Tuning a nanobody against an OmpA family protein

How do you grip a surface that mixes acidic and basic groups, hydroxyls and greasy patches? This site on an OmpA family protein from Rhodobacterales posed that problem, with polar loops beside a helical face bearing tyrosine and leucine. A binder must cover the nonpolar parts while replacing the hydrogen bonds that polar groups lose when water leaves.

Target sequence: MRLTDDGIDRGTRFAGADIDAVAAIGSSLRFVLDGAVLFAVDSTDLRPEAQEALNASAQDIAAADLSRFRVVGHTDSTGRDDYNLTLSQGRALSVRDYLAAQPALSGVAIVAEGRGEAEPIADNETEEGRTRNRRVEIIGN

Starting nanobody: QVQLQESGGGLVQAGGSLRLSCAVSGIDSSKVFMYWYRQAPGKQRELVAIIFNSGITDYADSAKGRFTISRDNTKNTVYLQMDNLKPEDTAVYYCNALGRRGDYWGQGTQVTVSS

The two are predicted to dock like this:
Amino acid sequence: MRLTDDGIDRGTRFAGADIDAVAAIGSSLRFVLDGAVLFAVDSTDLRPEAQEALNASAQDIAAADLSRFRVVGHTDSTGRDDYNLTLSQGRALSVRDYLAAQPALSGVAIVAEGRGEAEPIADNETEEGRTRNRRVEIIGN
Amino acid sequence: QVQLQESGGGLVQAGGSLRLSCAVSGIDSSKVFMYWYRQAPGKQRELVAIIFNSGITDYADSAKGRFTISRDNTKNTVYLQMDNLKPEDTAVYYCNALGRRGDYWGQGTQVTVSS
Repeated sequence: MRLTDDGIDRGTRFAGADIDAVAAIGSSLRFVLDGAVLFAVDSTDLRPEAQEALNASAQDIAAADLSRFRVVGHTDSTGRDDYNLTLSQGRALSVRDYLAAQPALSGVAIVAEGRGEAEPIADNETEEGRTRNRRVEIIGN
Repeated sequence: QVQLQESGGGLVQAGGSLRLSCAVSGIDSSKVFMYWYRQAPGKQRELVAIIFNSGITDYADSAKGRFTISRDNTKNTVYLQMDNLKPEDTAVYYCNALGRRGDYWGQGTQVTVSS
């Protein structure tokens, strides 16, 4: 038995051929960018310091050979839901616009969306957890 | 005291253009999220456009390609340029400012597009 709760076989990887087979049924890509690296507080404008992280992300995405991927913005739970939803949407759009301009991603469809505070990955009751929740995810399927 | 005052509405023939203005006082429109919404008779209020505090914009599908939201920071004023107007664009148009602590609405301006 080799399936996880999501039905994906995570324990099988063969040299070369199995990587090609996995790529043929859809590449899996998920990684997380720290919101504080990308944006100042309450800002949807990318910091100049964000460029290094996003350039590296563009190379990783290009290596996955996807036809499309999602950029998903998130906040912690502080403040109003409607504000956080809008902030996260604007941040996702900024990241998408930057990535869409990269030559390595020419022809790749990029979907940007904000989730506000709805999808925490850590405990909003601690500052460490809130820092982890303030993020942008890049998701390819 | 925060106030949003819309202007520029009126009657226009289909295919025509209008420019709406939203004069903002009491807050800095470049520090908040600025929206245009509209409400046609008997319908729910719907999003038309947003300009984020960074200046990035987004649009509802019905507005994309025809409407342009913009901001003049020196006048603390947000605009909606509406081109190629259609009878279904007839509505009261509202300016909305969304900040961290709450939101503010204008009183609306009527746009009427005749066939």

Every structure and outcome here came from computational prediction, not from a bench measurement. Numbering runs sequentially along each chain rather than following an antibody scheme.

Initially, the binder's CDR1 placed Phe33 against the target's Thr44, Tyr83, Thr86 and Leu87. CDR2 stretched from target Asp42 to Leu93 and Ser94, while CDR3 met Asp42, Asp82 and Tyr83. Each trial altered the incumbent, the best design up to that point.

Trial 1, Phe52Leu/Arg100Pro/Gly102Ser, was predicted to impair binding. In CDR2, Phe52 had covered target Thr86, Gln89, Gly90 and Leu93, whereas leucine only grazed the surface. In CDR3, proline gave up Arg100's salt bridge to target Asp42, and Ser102 remained peripheral. New contacts with target Arg10 and Arg80 apparently did not compensate.

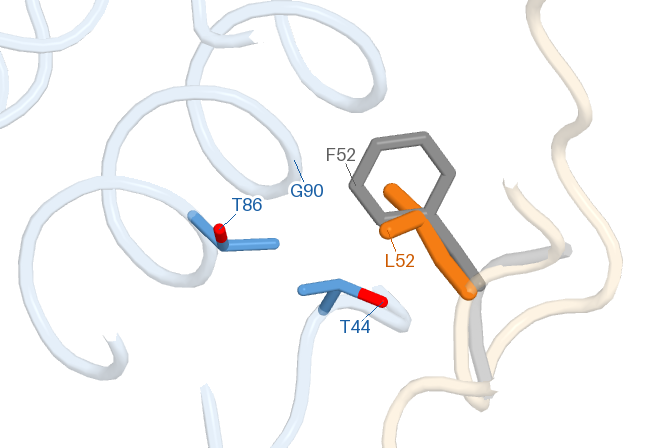
Phe52Leu near target Thr44, Thr86 and Gly90, with the old binder overlaid on the new pose (old side chain gray, new orange, target blue). These views use one predicted model apiece and draw its polar contacts as dashes; some don't hold up in repeat predictions, and the text doesn't count them.

In trial 2, Ile56Leu/Leu98Ile/Arg101Gln, predicted affinity decreased sharply. Binder residue 56 still lay against target Leu93 and Ser94, and residue 98 against Asp82 and Tyr83. Gln101 lost only a faint contact with target Arg80, which gained a salt bridge from binder Asp103. These contacts do not explain the drop.

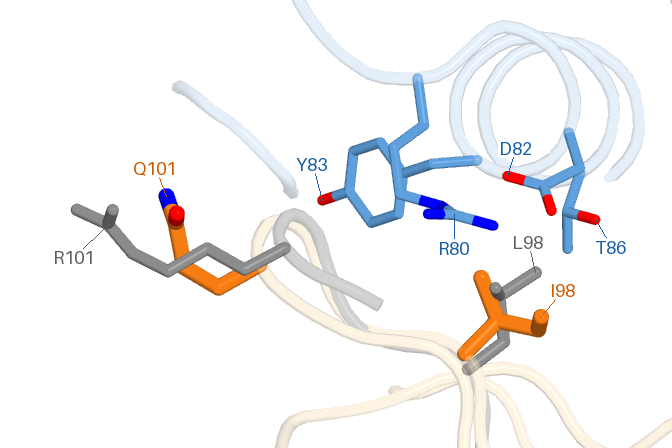
Leu98Ile and Arg101Gln with target Arg80, Asp82, Tyr83 and Thr86.

Trial 3, Gly99Thr/Arg101Tyr/Gly102Asp, was expected to enhance affinity and became the incumbent. The changed CDR3 residues hardly met the target, but their neighbors gained partners. Arg100 now hydrogen-bonded to the backbone of target Thr78 and Arg80, and Asp103 formed a salt bridge with Arg80. Replacing flexible glycines may have steadied the loop, and a more negative loop may have suited Arg80.

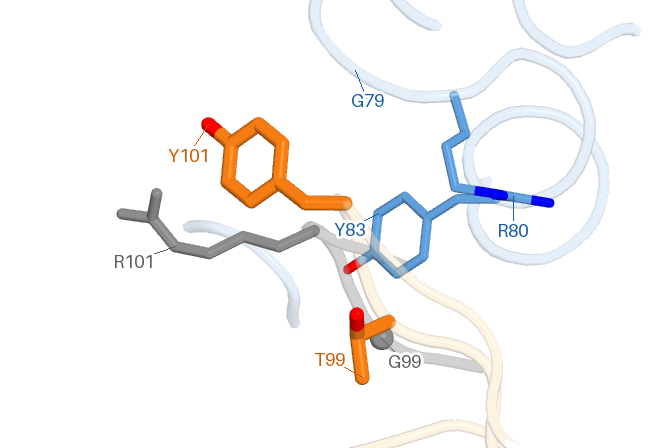
Gly99Thr and Arg101Tyr near target Gly79, Arg80 and Tyr83, with the old binder overlaid on the new pose.

With Phe52Leu/Asn53Asp/Asp58Val in trial 4, predicted affinity increased, and all three CDR2 changes were carried forward. Asn53 had bonded to target Thr44 and the backbone of Asp42. Asp53 instead nestled against Ser43 and Thr44 and bonded to both, a natural pairing of carboxylate with hydroxyls. Leu52 rested on Thr44 and Gly90, while residue 58 traded contact with target Phe14 for a light touch on Leu93. Phe52Leu had also appeared in trial 1, so its effect could not be read apart from its companions.

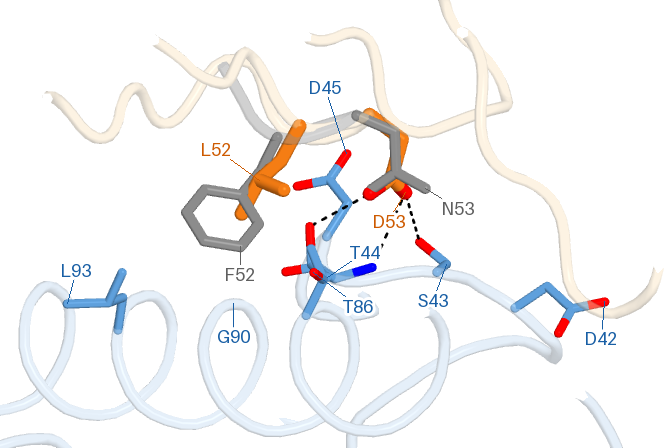
Asn53Asp and Phe52Leu with target Asp42 through Asp45, Thr86, Gly90 and Leu93.

Trial 5, Thr99Tyr/Arg100Leu/Asp103Tyr, was predicted to impair binding severely. No reliable pose emerged, so the new contacts were unknown. The changes removed the charges that had paired binder Arg100 with target Asp42 and binder Asp103 with target Arg80, a plausible cause, though added bulk at 99 could have contributed.

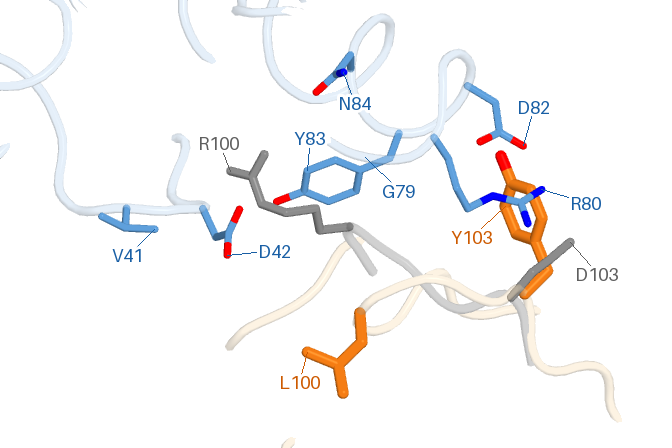
Arg100Leu and Asp103Tyr overlaid on the earlier design's pose, near target Asp42, Arg80, Asp82 and Tyr83.

For trial 6, Leu52Gln/Val58Gln/Asp103Val, the expectation was greatly reduced affinity. Gln58 made firmer contact with target Leu93, but Gln52 loosened leucine's hold on Thr44 and Gly90. Val103 still leaned on target Arg80 without being able to form a salt bridge, and binder Arg100 lost its bond to the Thr78 backbone. Both loops seemed less well seated.

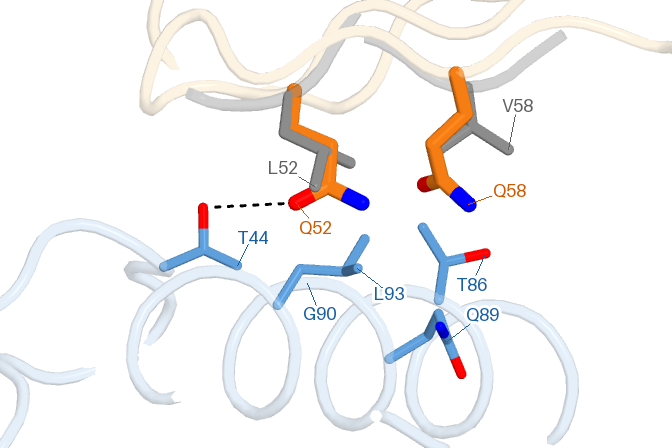
Leu52Gln and Val58Gln with target Thr44, Thr86, Gly90 and Leu93.

Trial 7 introduced Leu98Tyr/Thr99Val/Asp103Asn, and predicted affinity decreased steeply. Tyr98 gained a hydrogen bond to target Asp82 but no longer packed against Arg80, while Val99 stayed marginal. Neutral Asn103 removed a possible repulsion from Asp82, along with the salt bridge to Arg80. Binder Arg100 again lost the Thr78 backbone. The losses around Arg80 probably outweighed the gains.

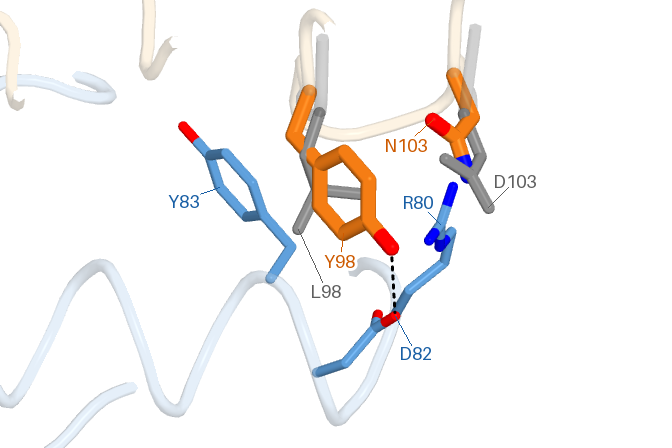
Leu98Tyr and Asp103Asn beside target Arg80, Asp82 and Tyr83.

Phe33Glu/Ile56Asn/Arg100Lys, trial 8, was expected to reduce affinity drastically, and the complex could not be modelled with confidence. Lysine preserved the charge at 100. The other changes put polar groups where binder Phe33 had covered target Tyr83 and Leu87 and Ile56 had covered Leu93. Burying glutamate in a largely nonpolar patch would be especially costly.

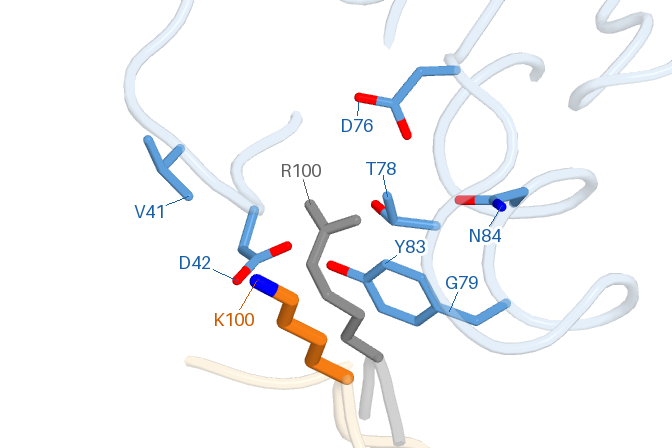
Arg100Lys overlaid on the earlier design's pose, near target Asp42, Thr78, Gly79 and Tyr83.

Trial 9, Tyr35Thr/Tyr101Asn/Asp102Gln, left predicted affinity essentially unchanged, so the incumbent stayed. The shorter Thr35 lost tyrosine's hydrogen bond to target Thr86, Asn101 merely brushed Gly79 where tyrosine had packed, and residue 102 still skimmed Arg80. Neither tyrosine, nor the charge at 102, appeared essential.

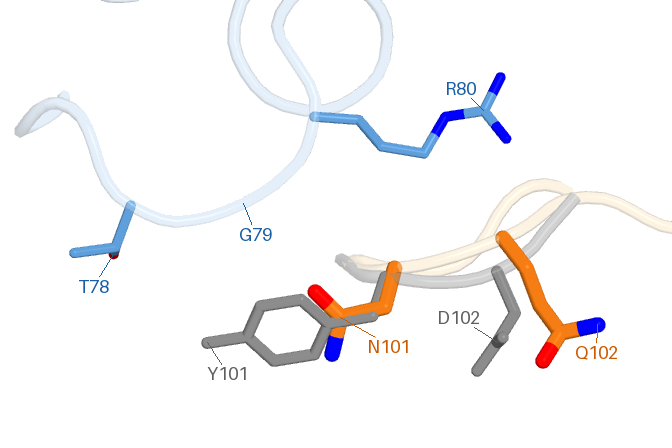
Tyr101Asn and Asp102Gln near target Thr78, Gly79 and Arg80.

In trial 10, Tyr35Phe/Leu98Trp/Arg100Val was predicted to impair binding heavily, with no trustworthy pose. Trial 9 made the missing hydroxyl at 35 an unlikely cause. More plausibly, valine could not replace arginine's bonds to target Asp42 and Thr78, or tryptophan crowded leucine's place against Arg80, Asp82 and Tyr83.

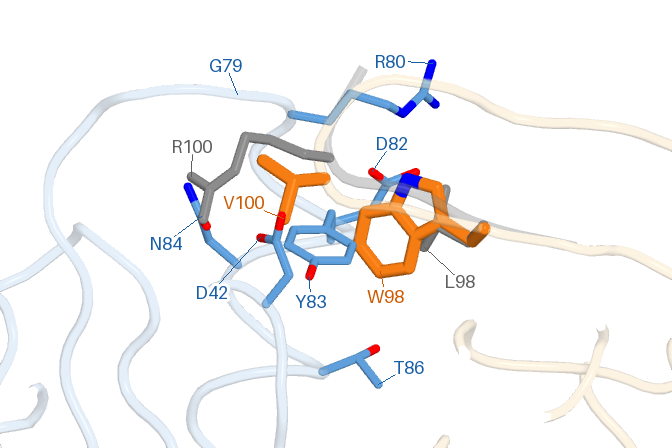
Arg100Val and Leu98Trp overlaid on the earlier design's pose, near target Asp42, Arg80, Asp82 and Tyr83.

Trial 11, Tyr35Phe/Ile56Thr/Arg100Lys, was expected to leave affinity about the same and was not kept. Phe35 lost the bond to target Thr86, and Thr56 only grazed Leu93. Lys100, however, retained the salt bridge to Asp42, a hydrogen bond to Thr78 and the backbone bond to Arg80. A long cation thus seemed sufficient, shifting suspicion for trial 8 toward Phe33Glu or Ile56Asn.

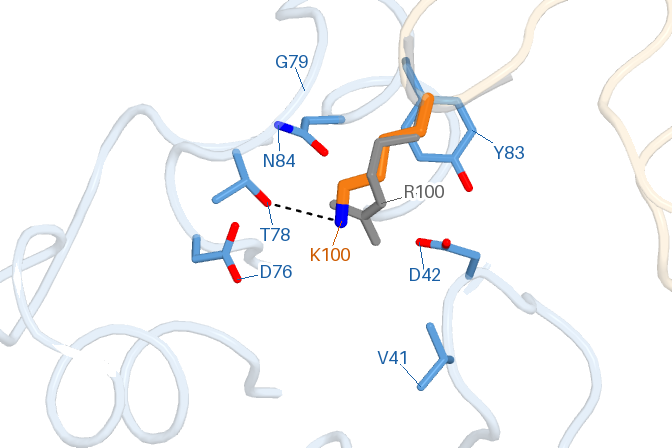
Arg100Lys with target Asp42, Thr78, Gly79 and Tyr83.

Predicted affinity decreased markedly with Phe33Thr/Tyr101Arg/Asp103Gly in trial 12. Thr33 reached only target Thr86, giving up the ring's contacts with Thr44, Tyr83 and Leu87. Arg101 left Gly79, Gly103 could not pair with Arg80, and the nanobody shifted on the target. Losing an aromatic anchor and a salt bridge together probably unseated it.

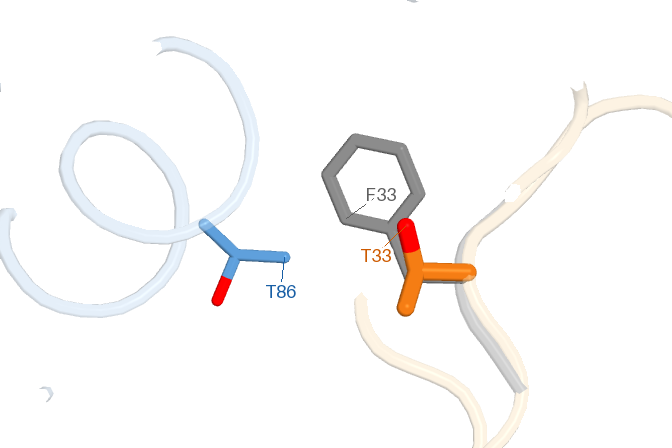
Phe33Thr beside target Thr86, with the old binder overlaid on the new pose.

Trial 13, Ser54Leu/Thr99Lys/Tyr101Phe, was expected to reduce affinity substantially. Leu54 still touched target Asp45 but lacked serine's hydrogen bond and packing with Thr44. Lys99 stayed at the fringe, Phe101 kept the Gly79 contact, and binder Arg100 lost the Thr78 backbone. The missing hydroxyl may have mattered, as may a new positive charge near target Arg80.

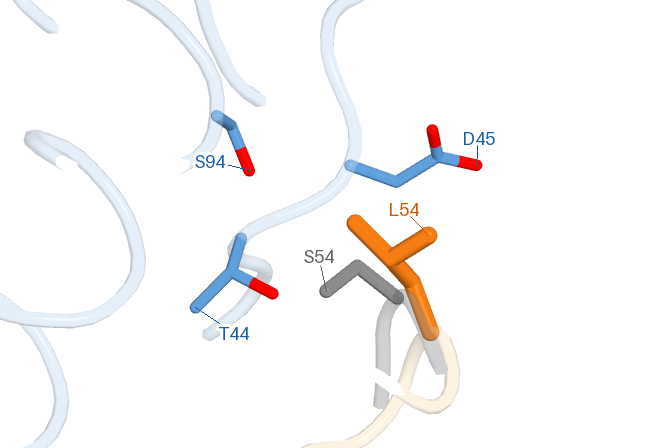
Ser54Leu with target Thr44, Asp45 and Ser94.

Leu52Ala/Leu98Val/Asp102Gln, in trial 14, was predicted to impair binding strongly. Ala52 lost target Gly90 and scarcely reached Thr44, while Val98 kept Tyr83 but lost Arg80 and Asp82. Binder Asp53 and Arg100 also shed contacts, although Ile50 gained one with target Thr86. Gln102 remained peripheral and had been tolerated in trial 9, pointing to the shortened leucines.

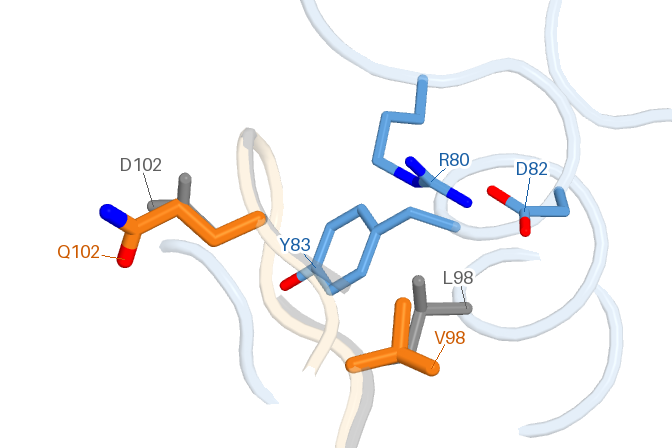
Leu98Val and Asp102Gln near target Arg80, Asp82 and Tyr83.

Trial 15 combined Ser54Lys/Ile56Ala/Thr99Ile and brought a large decrease in predicted affinity. Lys54 hydrogen-bonded to target Ser94 but abandoned Thr44. Ala56 no longer reached Leu93 or Ser94, binder Leu52 came off Gly90, and Ile99 stayed marginal. The new bond apparently could not offset a looser CDR2.

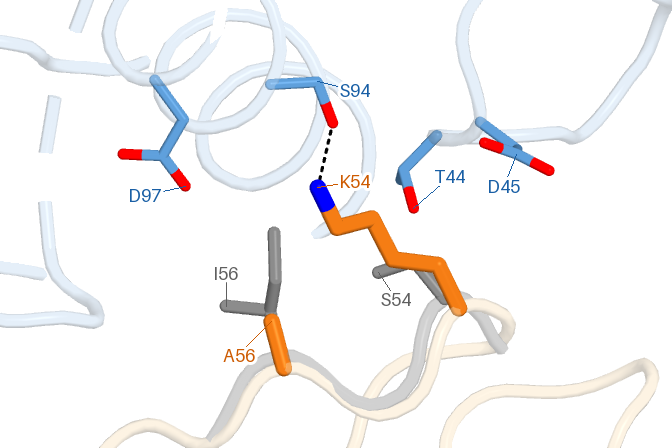
Ser54Lys and Ile56Ala near target Thr44, Asp45, Ser94 and Asp97, with the old binder overlaid on the new pose.

The best design overall came from trial 4 and carried Phe52Leu/Asn53Asp/Asp58Val/Gly99Thr/Arg101Tyr/Gly102Asp. Its interface was modelled confidently, and its predicted affinity was far above that of the start.

Final sequence: QVQLQESGGGLVQAGGSLRLSCAVSGIDSSKVFMYWYRQAPGKQRELVAIILDSGITVYADSAKGRFTISRDNTKNTVYLQMDNLKPEDTAVYYCNALTRYDDYWGQGTQVTVSS

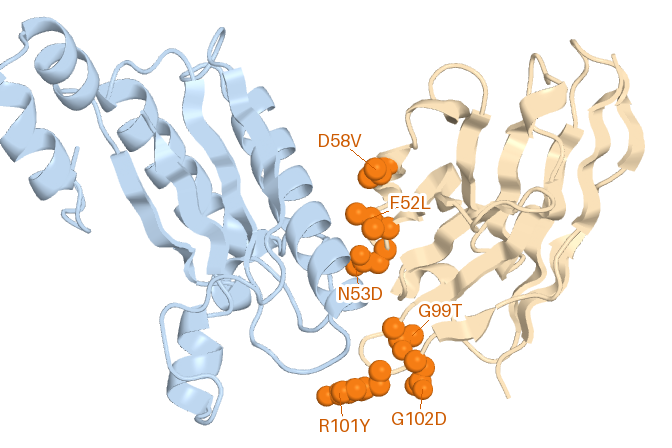
The final complex, with the target pale blue, the binder pale orange and side chains differing from the start as orange spheres.

Because changes always came in groups, the lessons for single positions are inferences. The predictions favored an aromatic residue at binder position 33 over target Tyr83 and Leu87, with leucine at 98 against Arg80, Asp82 and Tyr83. Around these they favored complementary charges: arginine or lysine at 100 for target Asp42, and aspartate at 103 for target Arg80. In CDR2, they favored the small polar Asp53 and Ser54 against target Ser43 and Thr44, flanked by nonpolar Leu52 and Ile56, though threonine was tolerated at 56. Positions 35, 101 and 102 looked more forgiving.

The predictions argued against removing either salt bridge, putting small or charged residues at 33, enlarging Ser54, or trimming 52 or 56 to alanine. Every replacement of Leu98 or Thr99 also came with much weaker predicted binding, although the sparse contacts at 99 did not reveal why.